Scientist: The target is an ArsR family transcriptional regulator from Sphingomonadales.

Target sequence: MIPPLALPIVRRAILDLLEEIGGEHNHDTLTLQLRSLGHRVAARDVAEQLLWLGGAGLVHAEALGPYTVARVLADGRDVATGQLTVEGVSRHRTGD

Starting minibinder: SRERRERLLGESADFLLARFPEIDVRNLSEEDVEELREAFEPFPEEEYGVDFDEVLEELRRRAA

Modelled complex:
């Protein structure tokens, strides 16, 4: 379970990954990539956050058998690159 | 549908490759195949319409 305070950070990380790698990706693969970046997330939590991002209009999320698959939308890329700020997603960091 | 099946095969192959980055799909040992099969087994064929043999063939095709 992702702690509530970590949700905006995890959502940001998902958008950053999808913007960087492009294309369609499933929640299981994204979970492994998020873990390699240091996030403590379970696959079901990532699938839930993909659906949340879909509801926010930042990704297109879809159920495909056992997978939740997503690709980033224009607004999601704008959030990832710092052009748009959305409540519930940590803001873009420009190099600390 | 055929499109859905192809997407499921692709996503399953991606899932296995991500989980086992050190496995060389061009030189799969029987131990490698068994490891991939065990990781895939939670996805029962009856529910999703693809089985491990099909996913393994997709992995081999990508490596070719």
């Amino acid at each position: 379970m992702i702690p509530p305070l970590a949700l905006p950070i995890v959502r940001r990380a998902i958008l950053d990954l999808l913007e960087e790698i492009g294309g369609e990706h499933n929640h299981d693969t994204l979970t492994l990539q998020l873990r390699s970046l240091g996030h403590r997330v379970a696959a079901r939590d990532v699938a839930e956050q993909l659906l949340w991002l879909g509801g926010a209009g930042l990704v297109h999320a879809e159920a495909l058998g056992p997978y939740t698959v997503a690709r980033v939308l224009a607004d999601g890329r704008d959030v990832a690159t710092g052009q748009l700020t959305v409540e519930g997603v940590s803001r873009h960091r420009t190099g600390d | 549908s055929r499109e859905r099946r192809e997407r499921l095969l692709g996503e399953s192959a991606d899932f296995l490759l991500a989980r086992f980055p050190e496995i060389d799909v061009r030189n799969l040992s029987e131990e490698d195949v068994e490891e991939l099969r065990e990781a895939f087994e939670p996805f029962p064929e009856e529910e999703y319409g693809v089985d491990f043999d099909e996913v393994l063939e997709e992995l081999r095709r990508r490596a070719a």

All structures and binding effects here are computed, not measured.

The first candidate is F15M. The binder's Phe15 rests against target Asp28 and Tyr67. How does methionine do?

Colleague: It is predicted to bind more weakly than the starting design, and no reliable pose emerges. A flexible chain may cover target Tyr67 less well than a flat ring.

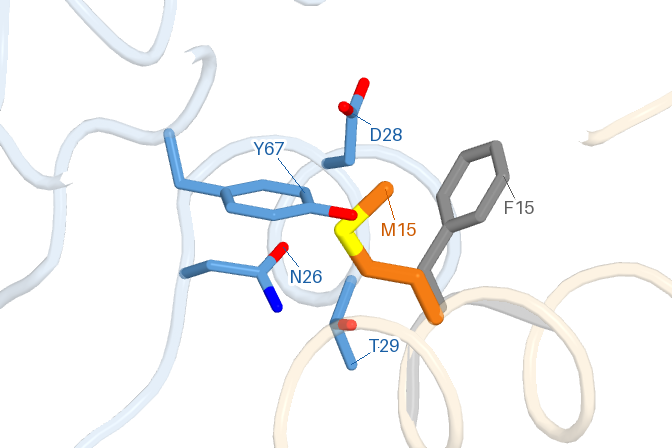
F15M is overlaid on the earlier pose, with the old side chain gray, the new one orange, and target residues, including Asp28 and Tyr67, blue. The close-ups each come from a single predicted structure, whose polar contacts are dashed; some don't hold up in repeat predictions, and the text doesn't count them.

Scientist: What about R4E/R7N? Both binder arginines touch target Leu64, and Arg7 forms salt bridges with target Glu24 and Glu62.

Colleague: This candidate is predicted to bind more weakly, with its placement uncertain. Removing two positive charges and adding a negative one probably suits this acidic patch poorly.

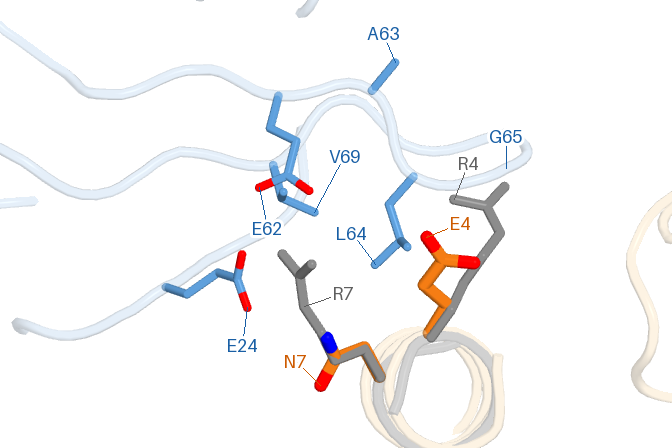
R4E/R7N is overlaid on the earlier pose near target Glu24, Glu62 and Leu64.

Scientist: And R4Q alone, where the binder's arginine lies against target Leu64?

Colleague: Weaker binding is predicted. There is no dependable pose, but glutamine may miss arginine's reach or its attraction to nearby acidic residues.

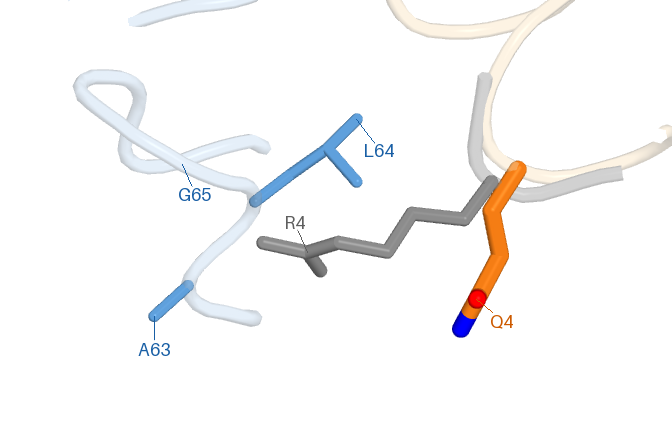
R4Q is superimposed on the earlier pose beside target Ala63, Leu64 and Gly65.

Scientist: Next is R4K/F15Q/Y48V. On the target, the arginine touches Leu64, the phenylalanine Asp28 and Tyr67, and the loop tyrosine Pro66.

Colleague: The combination is predicted to bind more weakly and has no clear pose. Losing two aromatic rings could cost packing, though no single substitution can be blamed.

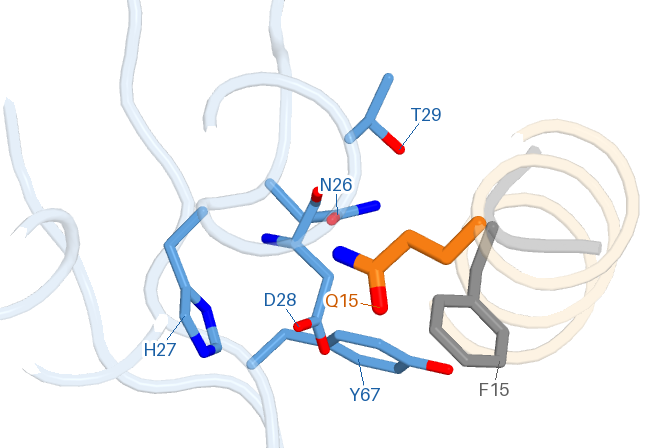
F15Q is overlaid on the earlier pose near target Asp28 and Tyr67.

Scientist: What does R7H do to the binder, given that arginine's salt bridges with target Glu24 and Glu62?

Colleague: The prediction is that it binds more weakly, so the starting design remains the running best. The pose is unresolved, but histidine, shorter and mostly neutral, is unlikely to bridge both carboxylates.

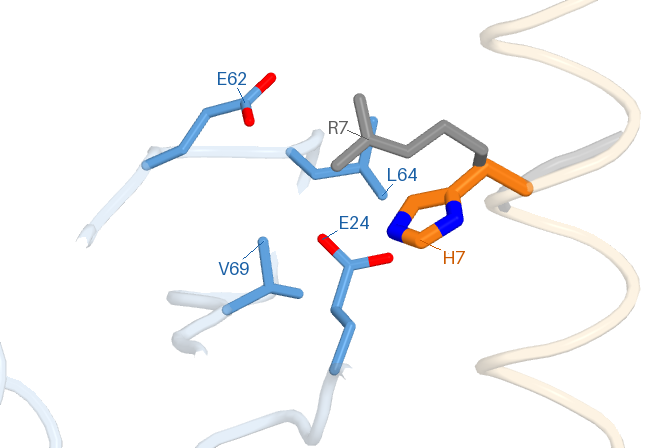
R7H is placed on the earlier pose beside target Glu24, Glu62 and Leu64.

Scientist: How about S12I/F15H, in the binder's first helix? The serine hydrogen-bonds to target Tyr67, and the phenylalanine contacts target Asp28 and Tyr67.

Colleague: This pair is predicted to bind far more tightly and becomes the running best. Binder Ile12 lies against target Tyr67, while binder His15 takes over hydrogen bonding to that tyrosine, still touches target Asp28, and bonds through its own backbone to target Thr29. Elsewhere, binder Arg4 gains a salt bridge to target Glu62 and a hydrogen bond to the target's Ala63 backbone, and binder Glu11 gains one to the target's Asn26 backbone. Together the substitutions may satisfy both the tyrosine's nonpolar ring and its hydroxyl.

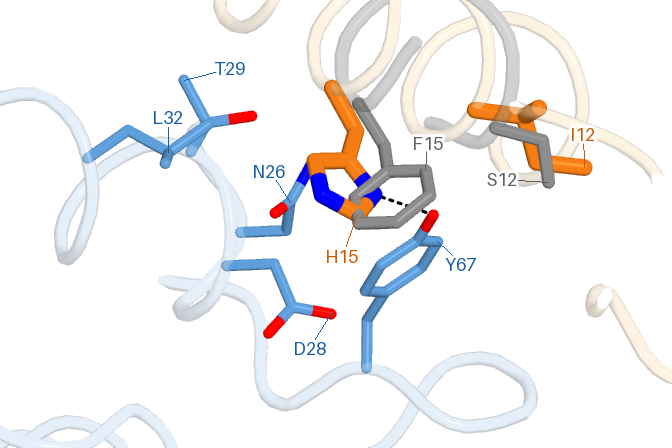
S12I/F15H is shown with target Asp28, Thr29 and Tyr67.

Scientist: Building on that, what about D14E/A18G? The aspartate grazes target Asn26 and Thr29, and the alanine just reaches target Thr29 and Leu32.

Colleague: It is predicted to bind much more weakly, without a trustworthy pose. Such light contacts hardly explain that, although glycine may destabilize the helix.

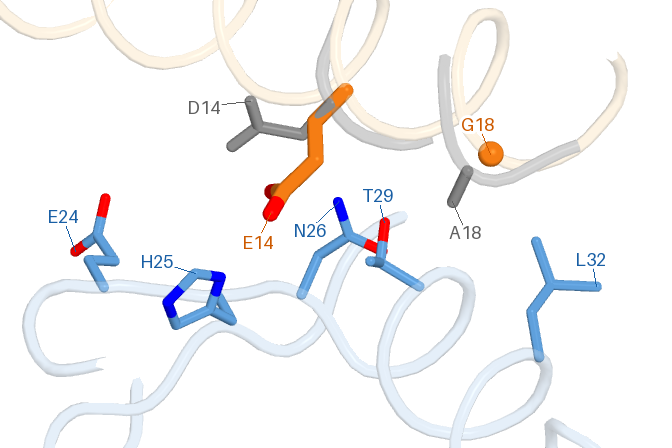
D14E/A18G is shown near target Asn26, Thr29 and Leu32.

Scientist: Consider R4M/E11Y/F43I. The arginine engages target Glu62, Ala63 and Leu64. The glutamate hydrogen-bonds to target Asn26, close to target Glu24, and the phenylalanine covers target Pro66 and Tyr67.

Colleague: Far weaker binding is predicted, and the placement is unclear. Methionine cannot form the salt bridge, tyrosine may crowd a polar site, and isoleucine lacks the ring. Any of these could contribute.

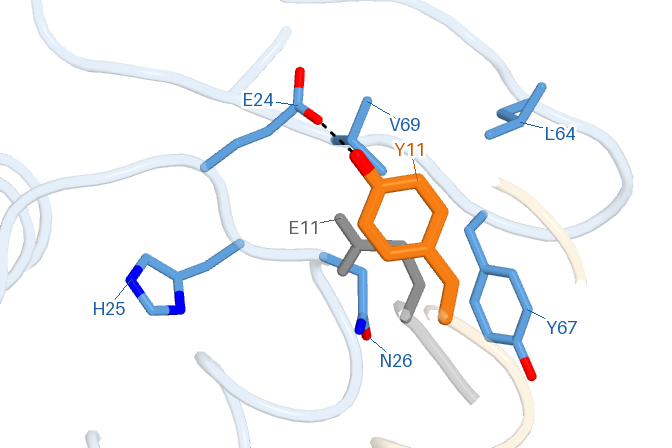
E11Y is shown among target Glu24, Asn26, Tyr67 and Val69.

Scientist: What of R7K/F43W/Y48H? The arginine pairs with target Glu24 and Glu62, while the two loop rings together cover target Gly65, Pro66 and Tyr67.

Colleague: This one is predicted to bind far more weakly, with no reliable pose. The charge and rings survive, which suggests that side-chain size and shape matter too.

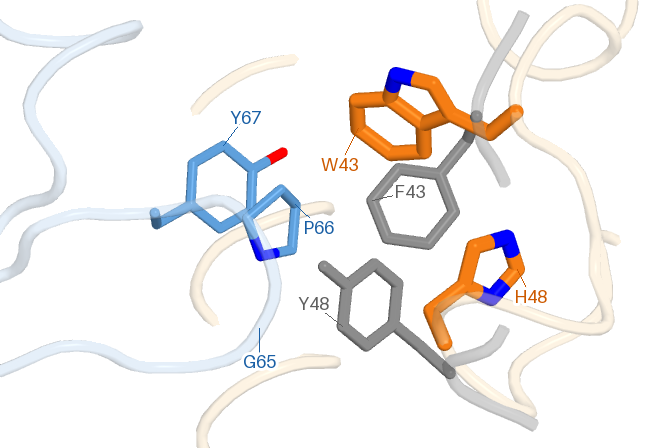
F43W/Y48H is overlaid on the earlier pose beside target Gly65, Pro66 and Tyr67.

Scientist: And E11K/Y48F? The glutamate bonds to target Asn26 but sits near the like charge of target Glu24. The tyrosine touches target Gly65 and Pro66.

Colleague: The candidate is predicted to bind much more weakly, and its contacts are uncertain. Lysine removes the like-charge pairing but may disrupt the hydrogen bonds to target Asn26. The lost tyrosine hydroxyl could also matter.

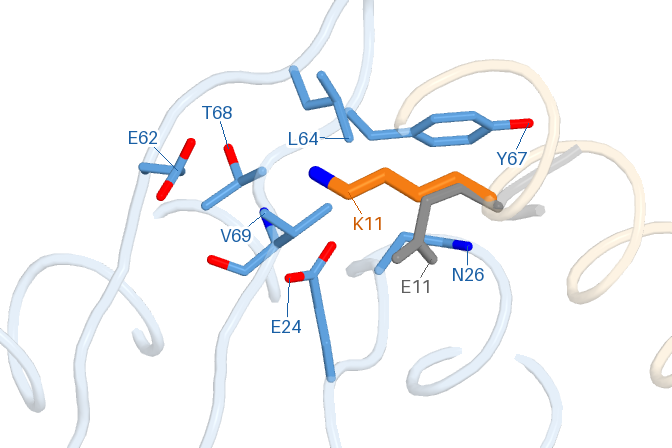
E11K is superimposed on the earlier pose near target Glu24, Asn26 and Tyr67.

Scientist: How does R7V/F43M fare? It replaces the arginine bridging target Glu24 and Glu62, and the ring against target Pro66 and Tyr67.

Colleague: Predicted binding is far weaker, with no settled pose. Valine cannot make those salt bridges, and methionine may fit the target's rings less well.

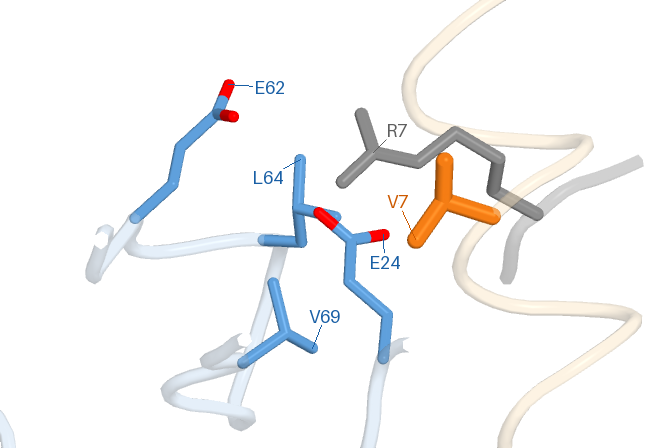
R7V is shown with target Glu24, Glu62 and Leu64.

Scientist: Then there is R4Y/R7N/A18I. The arginines between them contact target Glu24, Glu62, Ala63 and Leu64, and the alanine brushes target Thr29 and Leu32.

Colleague: It is predicted to bind far more weakly and cannot be placed with confidence. Losing both arginines' salt bridges is a plausible cause, though isoleucine's part is unknown.

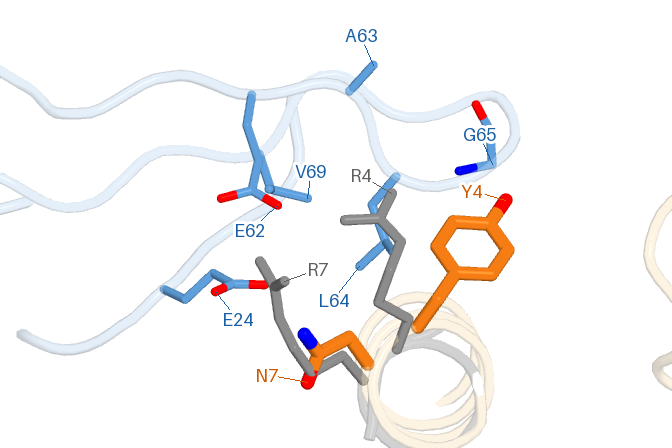
R4Y/R7N is overlaid on the earlier pose near target Glu24, Glu62 and Leu64.

Scientist: What about R4N by itself? That arginine pairs with target Glu62, bonds to the target's Ala63 backbone and leans on target Leu64.

Colleague: With this one substitution, the design is predicted to bind much more weakly. No dependable pose results, but short, neutral asparagine probably cannot replace arginine's combination of charge, hydrogen bonding and packing.

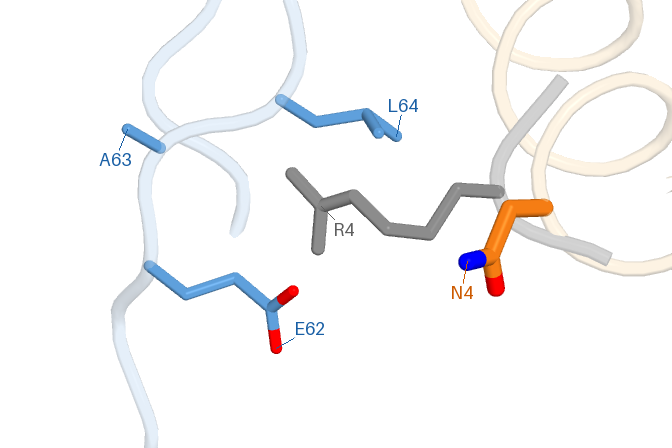
R4N is placed on the earlier pose beside target Glu62, Ala63 and Leu64.

Scientist: Next comes H15S/A18N/Y48T. On the target, the histidine contacts Asp28, Thr29 and Tyr67, the alanine skims Thr29 and Leu32, and the tyrosine meets Gly65 and Pro66.

Colleague: This candidate is predicted to bind more weakly. Binder Ser15 hydrogen-bonds to target Asp28, binder Asn18 touches target Thr29 and bonds to target Gln33, and binder Arg19 gains a salt bridge with target Asp28. However, binder Thr48 makes no lasting contact, and binder Glu11 loses its bond to the target's Asn26 backbone. The new polar contacts apparently do not make up for what is lost, including the hold on target Gly65 through Tyr67 at the substituted positions.

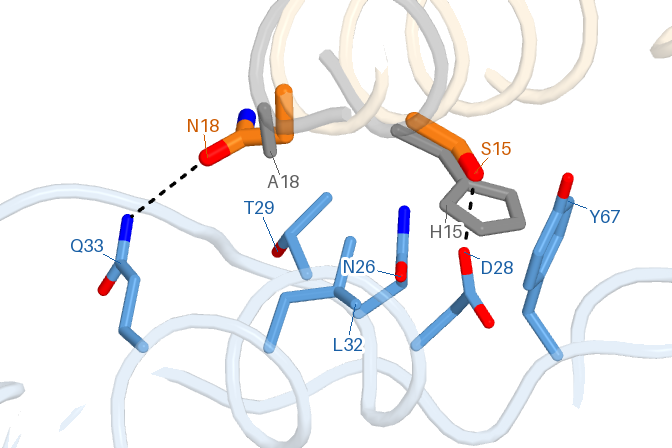
H15S/A18N is shown with target Asp28, Thr29, Gln33 and Tyr67.

Scientist: And E11N/D14E/P42E? The glutamate bonds to target Asn26 near target Glu24, and the aspartate grazes target Asn26 and Thr29. The proline, in the binder's second helix, has no consistent target contact.

Colleague: The trio is predicted to bind far more tightly and becomes the running best. Binder Asn11 keeps the bonds to target Asn26 and adds one to target Glu24, probably turning repulsion into attraction. The longer binder Glu14 hydrogen-bonds to target His25 and rests against it and target Thr29, while binder Glu42 makes no regular contact. Binder His15 and Ala18 gain packing against target Tyr67 and Leu32, respectively, and binder Leu8 leaves target Leu64. The substitutions' individual shares are unknown.

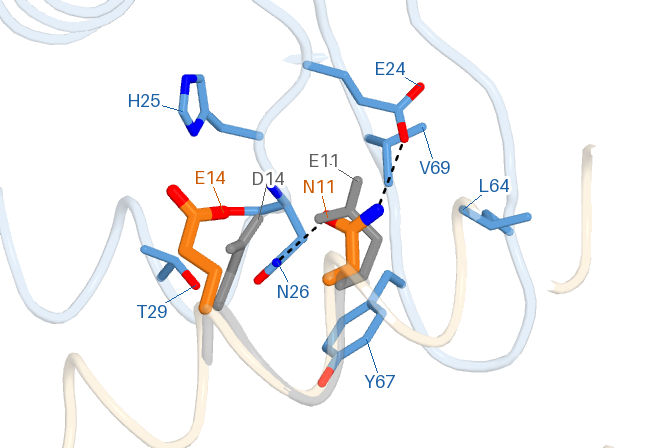
E11N/D14E is shown with target Glu24, His25, Asn26 and Thr29.

Scientist: What does A18G do alone, now that the alanine sits against target Leu32?

Colleague: Weaker binding is predicted. Glycine scarcely reaches that leucine, and binder His15 loses its packing against target Tyr67, though binder Leu8 regains target Leu64. Alanine's methyl group likely supports both the contact and the helix.

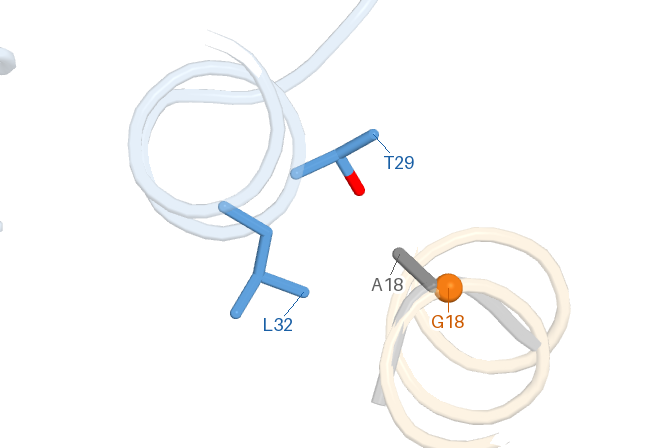
A18G is shown beside target Thr29 and Leu32.

Scientist: How about N11L? The asparagine hydrogen-bonds to target Glu24 and Asn26 and touches target Tyr67.

Colleague: It is predicted to bind far more weakly, with no clear pose. Leucine is similar in size, but its side chain cannot hydrogen-bond, which suggests that this site needs polar partners.

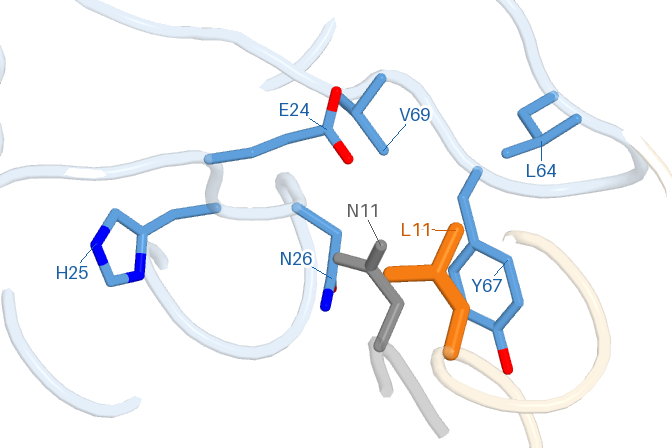
N11L is shown among target Glu24, Asn26 and Tyr67.

Scientist: And E45A, at a binder loop position with no consistent target contact?

Colleague: That candidate is predicted to bind more tightly and becomes the running best. The alanine makes no lasting contact either, and binder Ala18 loses its packing against target Leu32, so the contacts do not explain the gain.

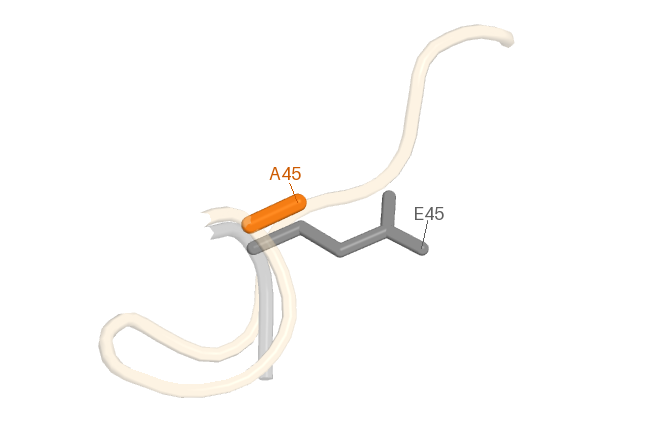
E45A is shown with no target residue close enough to draw.

Scientist: Which design is best overall?

Colleague: The one carrying E11N/S12I/D14E/F15H/P42E/E45A. It is predicted to bind far more tightly than the starting design, with a confidently modelled interface.

Its sequence: SRERRERLLGNIAEHLLARFPEIDVRNLSEEDVEELREAFEEFPAEEYGVDFDEVLEELRRRAA

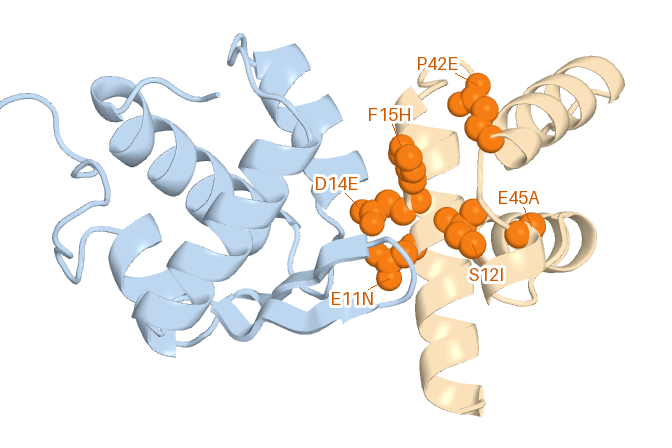
The final complex has the target in pale blue and the binder in pale orange, with side chains that differ from the start as orange spheres.

Scientist: What does this target want from a binder?

Colleague: The predictions favor an interface carried mainly by the binder's first helix. Arginines at positions 4 and 7 supply long, positive side chains for the target's Glu24, Glu62 and Leu64 patch. Position 11 suits a neutral hydrogen-bonding residue, asparagine, facing target Glu24 and Asn26. Nonpolar isoleucine at 12 and a polar histidine ring at 15 join binder Leu8 around target Tyr67, and glutamate at 14 reaches target His25. Binder Phe43 and Tyr48 lay aromatic rings over target Gly65 through Tyr67. The evidence for positions 12, 14, 43 and 48, and for choosing asparagine at 11 and histidine at 15 over the originals, comes only from combined substitutions. Alanine at 45 is favored for reasons that remain unclear.

The predictions argue against replacing either arginine, or putting leucine at 11, methionine at 15 or glycine at 18. Every candidate that alters binder Phe43 or Tyr48 is also predicted to bind more weakly, so keeping those rings is the safer choice.